Target, a matrixin family metalloprotease from Flavobacterium sp.: MINLQKKNIADSLDFILGLTSKDISVTKKDKWGKIKTPTYKYADWGIMGLAYCPGNSCIVSTFRIQHPSSKKHFTRFKKVAVHEFGHNLGLPHCPDKTCVMTDAVESVKTIDNAKLELCGKCKSQLD

Starting minibinder: QKNSSSEEKKAFLESLEKNAKEFFKEMGFSEEEIKELMKKIKKVAKEFMDSDFSPRELMLLLFALILALFYSAIKEIPSNFDFFIIYLKFPKLQ

All structures and binding effects described here were predicted by computation, and none was measured experimentally.

The first variant combined A68P in the binder's helix 3 with the loop mutation F90L, and was predicted to impair binding severely. A68 had rested against target F77 and K78, while F90 had touched target F15 and made a backbone hydrogen bond to L13. The variant had no reliable bound structure. Proline may have disrupted the helix, though its effect could not be separated from losing the aromatic ring. The starting design remained the incumbent.

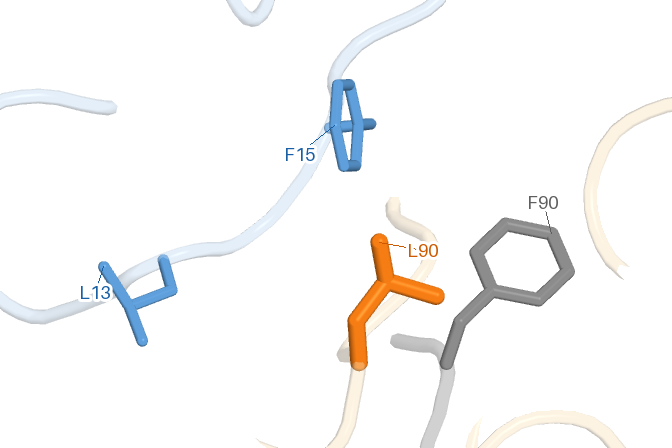
F90L beside target L13 and F15, with the old side chain gray, the new one orange and target residues blue. Throughout, dashed lines are the polar contacts of just the one model drawn; the discussion ignores those that don't recur across predictions.

L60I and F63W, both in helix 3, were predicted to improve binding greatly. I60 kept the hydrophobic contacts with target V82, F85 and L89 but gave up L118, and W63 lay against target F85 as phenylalanine had. Elsewhere, binder R56 gained a hydrogen bond to the backbone of target L126, and binder L88 settled onto target F15 and F85. The pair may have fitted this nonpolar surface better, and both mutations entered the incumbent.

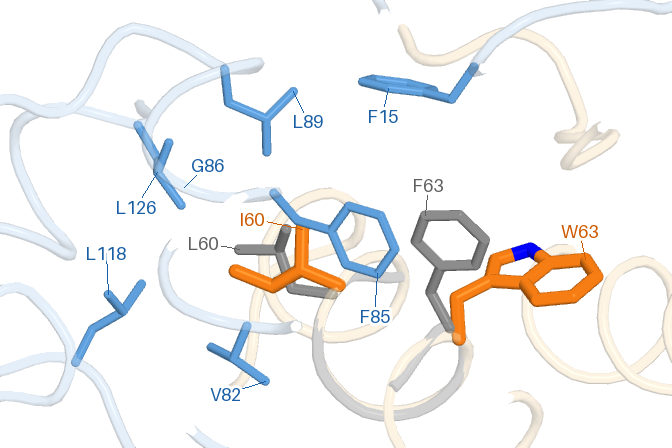
L60I and F63W with target V82, F85, L89 and L118.

Pairing E57D in helix 3 with K89F in a loop was predicted to impair binding sharply, and both were dropped. E57 had contacted target L118 and formed a salt bridge with K123, whereas K89 had only grazed target S12 and D14. No dependable complex emerged. Aspartate retains the charge but is one carbon shorter, so it may have lacked the necessary reach.

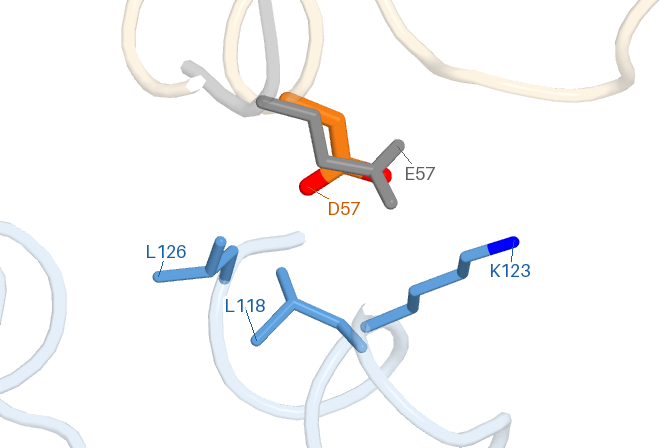
E57D near target L118, K123 and L126.

E57D returned alongside F90Q, and the pair was predicted to impair binding heavily. Besides shortening the partner of target K123, this variant put a polar amide where a ring had covered target F15. Either change could have been costly, but the binder's placement was too uncertain to tell. The incumbent stood.

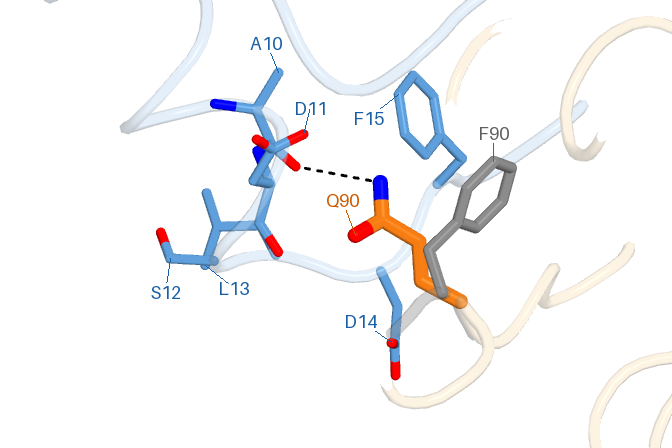
F90Q beside the target stretch from A10 to F15.

The helix 3 mutations M59L and F70E were predicted to impair binding strongly and were not kept. M59 had leaned on target L89, and F70 on target L19. The new contacts could not be established, although a carboxylate facing a nonpolar leucine seemed a likelier problem than exchanging one hydrophobic side chain for another.

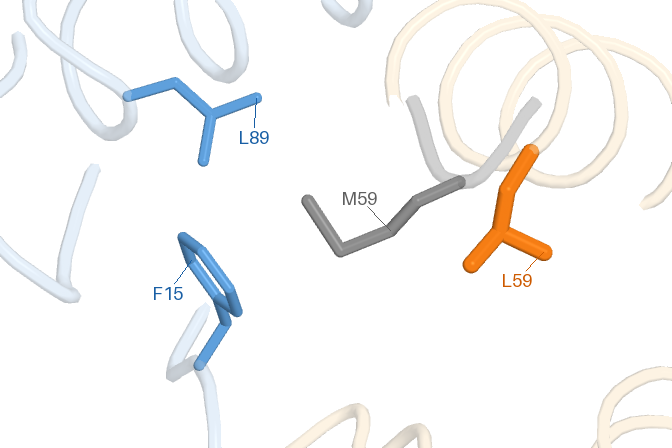
M59L near target F15 and L89, with the variant superimposed on the earlier design's pose.

F53L with E57D was predicted to impair binding by a wide margin, leaving the incumbent unchanged. Binder F53, in a loop, had only brushed target K123, the salt-bridge partner of E57. Like the other variants carrying D57, this one found no convincing bound position. The recurrence pointed toward a need for glutamate's length, though E57D was never tested alone.

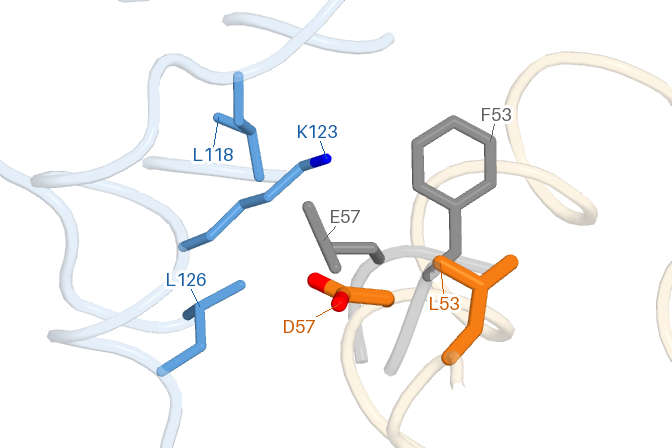
E57D and F53L with target L118, K123 and L126.

Y71T and S72Y, neighbors in helix 3, were predicted to impair binding markedly. Y71 had nestled among target T62, H73, F74 and F77, hydrogen bonding to H73; the smaller threonine touched only target L19 and F77. S72 had contacted target F74, but the new tyrosine merely skimmed target S70. Binder A68 and L69 picked up contact with F74, while binder W63 lost target F85. Moving the ring one position along apparently could not replace its original fit, and the variant was discarded.

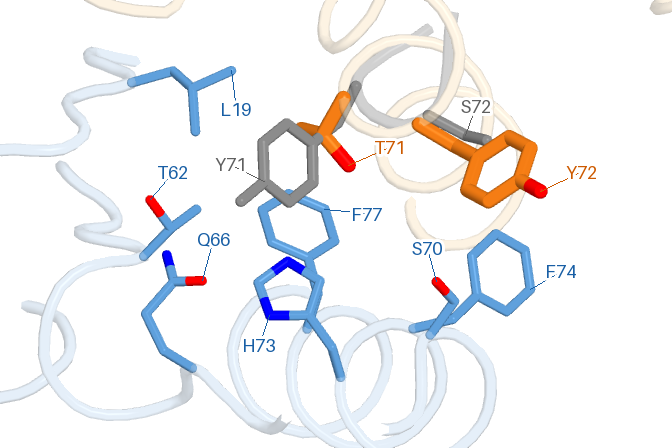
Y71T and S72Y among target L19, T62, S70, H73, F74 and F77.

Together, E57R and A64F in helix 3 were predicted to impair binding severely, and the incumbent held. No trustworthy complex was obtained. Arginine would have brought a positive charge beside target K123 in place of the salt bridge. A64 had lightly touched target F77, K78, A81, V82 and F85, suggesting an enclosed space too small for a phenyl ring.

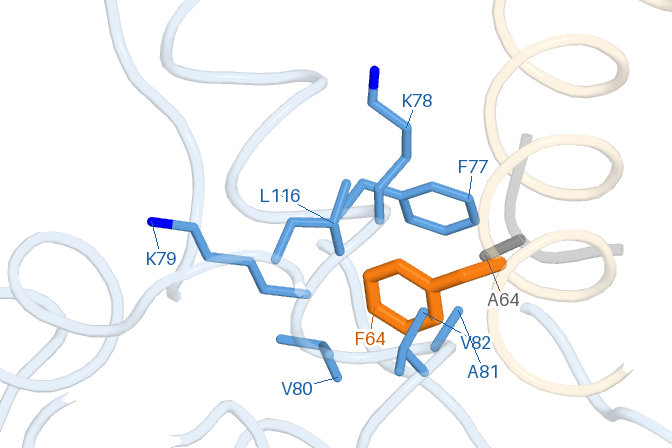
A64F among target F77, K78, A81 and V82, with the variant overlaid on the earlier design's pose.

The loop mutations D82N and Y87L were predicted to impair binding substantially, so neither was retained. N82 preserved a backbone hydrogen bond to target T20 and still touched K22, but lost the salt bridge to that lysine and a backbone bond with target S21. Binder position 87 shifted from target I16 to D14, a poorer chemical match for leucine. Both the lost charge pair and the lost hydrophobic contact could have contributed.

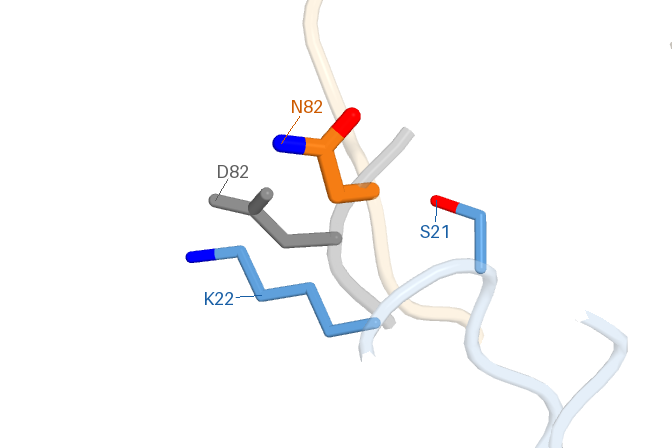
D82N beside target S21 and K22.

A variant carrying A64I in helix 3 and K75F in helix 4 was predicted to impair binding greatly and was set aside. K75 had lain along target H73 and F74, and neither new side chain could be placed reliably. Branched isoleucine may have crowded the space that alanine occupied near target A81 and V82.

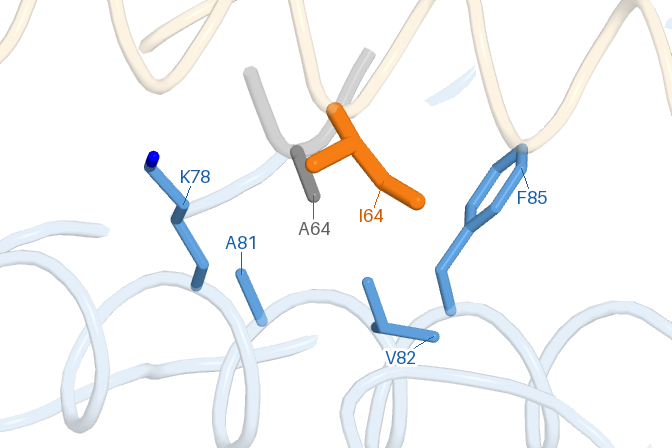
A64I with target K78, A81, V82 and F85.

Next came the loop mutations D82L and F90Y, which were predicted to impair binding sharply. Leucine could not reproduce D82's salt bridge with target K22, and tyrosine added a hydroxyl to the ring that had rested on nonpolar target F15. Without a credible bound structure, either explanation remained tentative. Neither mutation was kept.

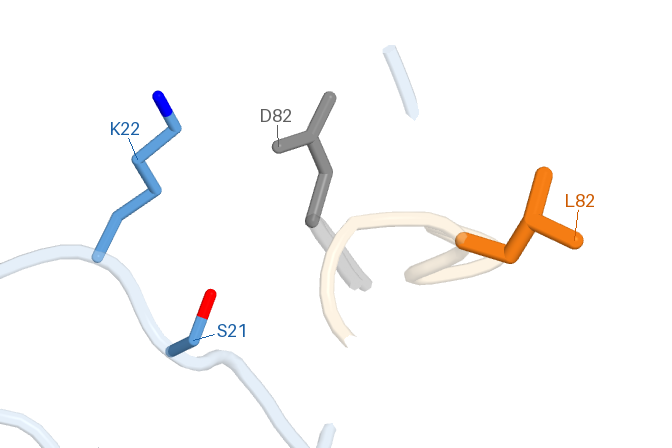
D82L near target S21 and K22, with the variant superimposed on the earlier design's pose.

Combining Y71N with the strand mutation F83D was predicted to impair binding heavily. The variant removed one ring from target H73, F74 and F77 and another from target I2 and T20. Its position on the target was unresolved, but small polar side chains were probably poor substitutes on these surfaces. The incumbent stayed.

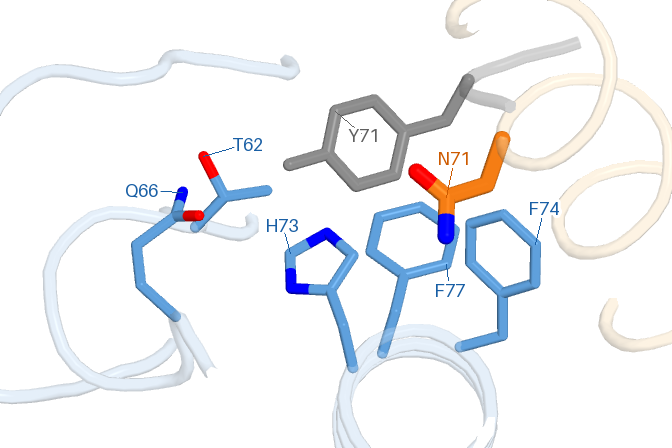
Y71N among target T62, Q66, H73, F74 and F77.

L65V in helix 3 and L88Q in a loop were predicted to impair binding strongly, and were dropped. L65 had made only glancing contact with target K78, whereas L88 had sat against target F15 and F85, with a backbone hydrogen bond to F15. A polar amide between those rings seemed the likelier cost, though no dependable structure showed it.

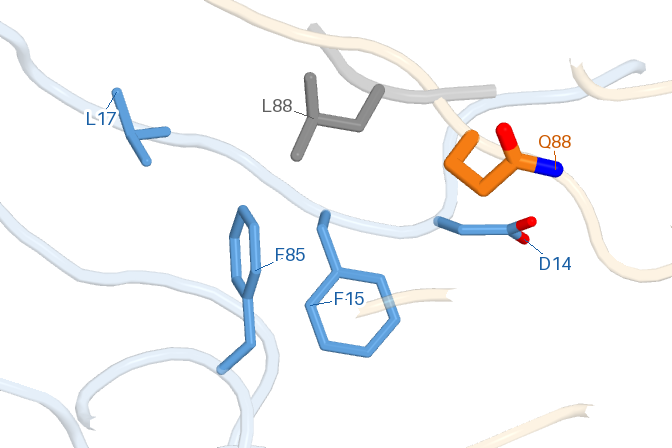
L88Q near target F15, L17 and F85, with the variant overlaid on the earlier design's pose.

With F53L and W63L, binding was predicted to stay about the same, and the incumbent was retained. L53 made no persistent contact where phenylalanine had brushed target K123. L63 still met target F85, although binder L88 lost its packing against F15 and F85. Position 63 apparently did not require an aromatic ring, and the tolerance of F53L strengthened the earlier suspicion of E57D.

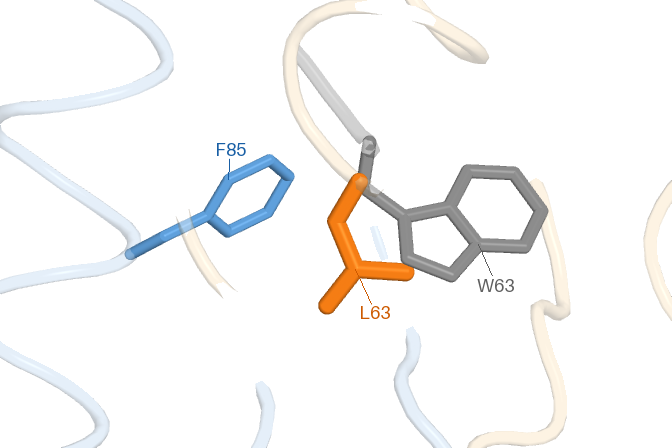
W63L beside target F85.

A64L paired with L88V was predicted to impair binding severely and was discarded. The complex could not be modelled with confidence. Valine may have fallen short of target F15 and F85, while leucine again enlarged the closely surrounded position 64. Crowding there would fit the phenylalanine, isoleucine and leucine variants alike, though each carried a second mutation.

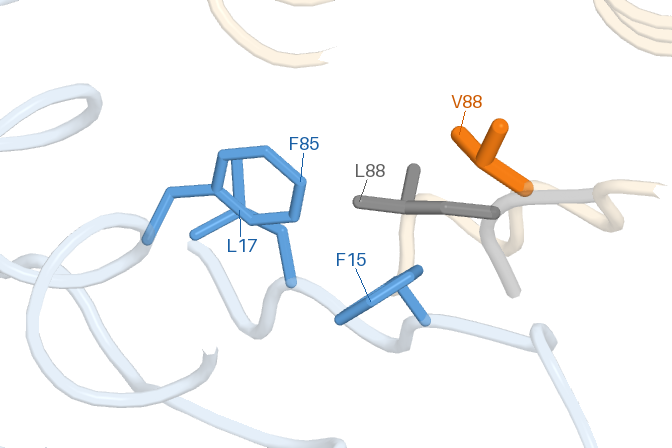
L88V with target F15, L17 and F85.

R56K in helix 3 and S79D in helix 4 were predicted to improve binding, and both joined the incumbent. K56 preserved arginine's contact with target L126 and the hydrogen bond to its backbone. S79 had lacked a steady partner, but D79 hydrogen bonded to target T62 and Q66. Binder K75 also gained a bond to Q66 and binder A64 settled against target K78, while binder D82 lost its backbone bond with target S21. The added polar contacts offered a plausible explanation, but neither mutation was isolated.

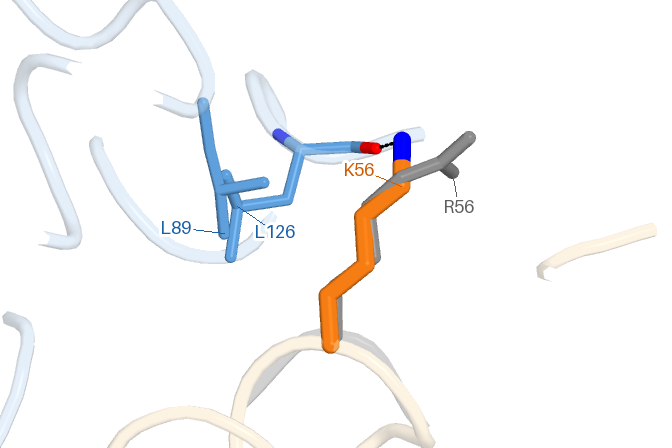
R56K near target L89 and L126.

Y71K, together with the strand mutation I85V, was predicted to impair binding greatly, so the incumbent stood. I85 had only skimmed target I16 and L17, while Y71 had been lodged among target T62, H73, F74 and F77. No reliable complex resulted. Like threonine and asparagine, lysine presumably could not supply the broad, flat surface that suited these aromatic neighbors.

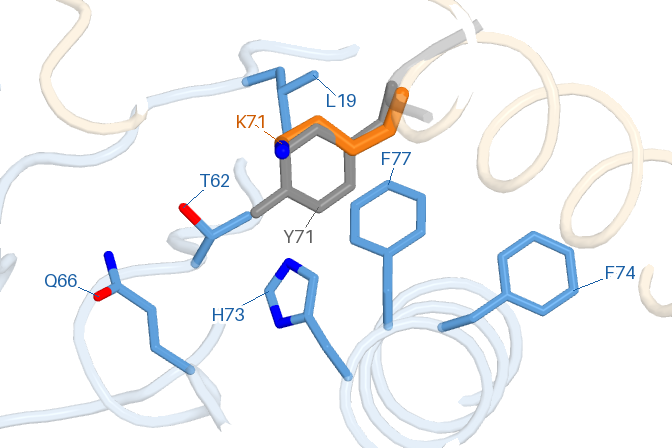
Y71K among target T62, Q66, H73, F74 and F77.

P78V in helix 4 and the loop mutation L88P were predicted to improve binding, and both were kept. V78 reached target L19, where proline had made no lasting contact. P88 gave up the backbone hydrogen bond with target F15 but stayed against F15 and F85 and added L17. Binder M27 and L61 gained target L4 and V82, respectively, while binder L67 and F70 lost target L17 and L19, and K75 lost its bond to target Q66. The redistributed hydrophobic packing may have outweighed these losses, though the credit could not be divided.

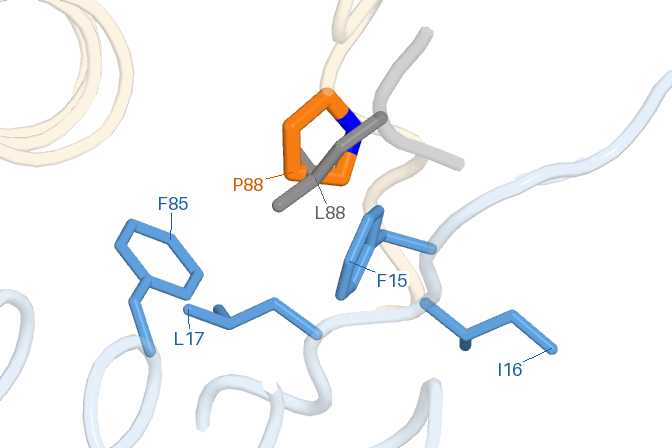
L88P with target F15, I16, L17 and F85.

That variant was the best overall. It carried R56K, L60I, F63W, P78V, S79D and L88P, and was predicted to bind far better than the starting design, with a confidently modelled interface.

Final minibinder: QKNSSSEEKKAFLESLEKNAKEFFKEMGFSEEEIKELMKKIKKVAKEFMDSDFSPKELMILLWALILALFYSAIKEIVDNFDFFIIYPKFPKLQ

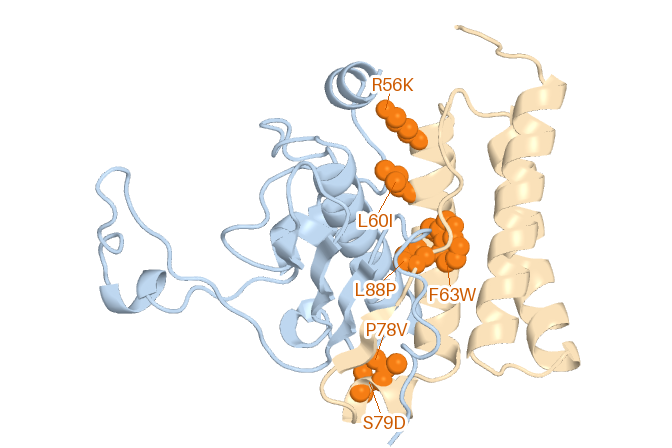
The final complex, with the target pale blue, the binder pale orange and side chains that differ from the start as orange spheres.

The predictions favored a binder whose helix 3 laid hydrophobic side chains at 59, 60, 61 and 67 across target F77, V82, F85 and L89, with small alanines at 64 and 68 and tyrosine at 71 against target H73, F74 and F77. Binder F84 and I86 paired backbones with target L19 and L17, flanked by nonpolar residues at 78, 88 and 90 covering target L19, F15 and F85. Glutamate at 57 and aspartate at 82 were preferred opposite target K123 and K22, and either lysine or arginine at 56 reached target L126. Binder D79's role was less certain, since it ended with only a backbone hydrogen bond to target S21. Although mutations always came in pairs, the predictions argued against bulk at 64, proline at 68, losing the ring at 71, altering either salt bridge, and polar replacements at 70, 83, 88 or 90.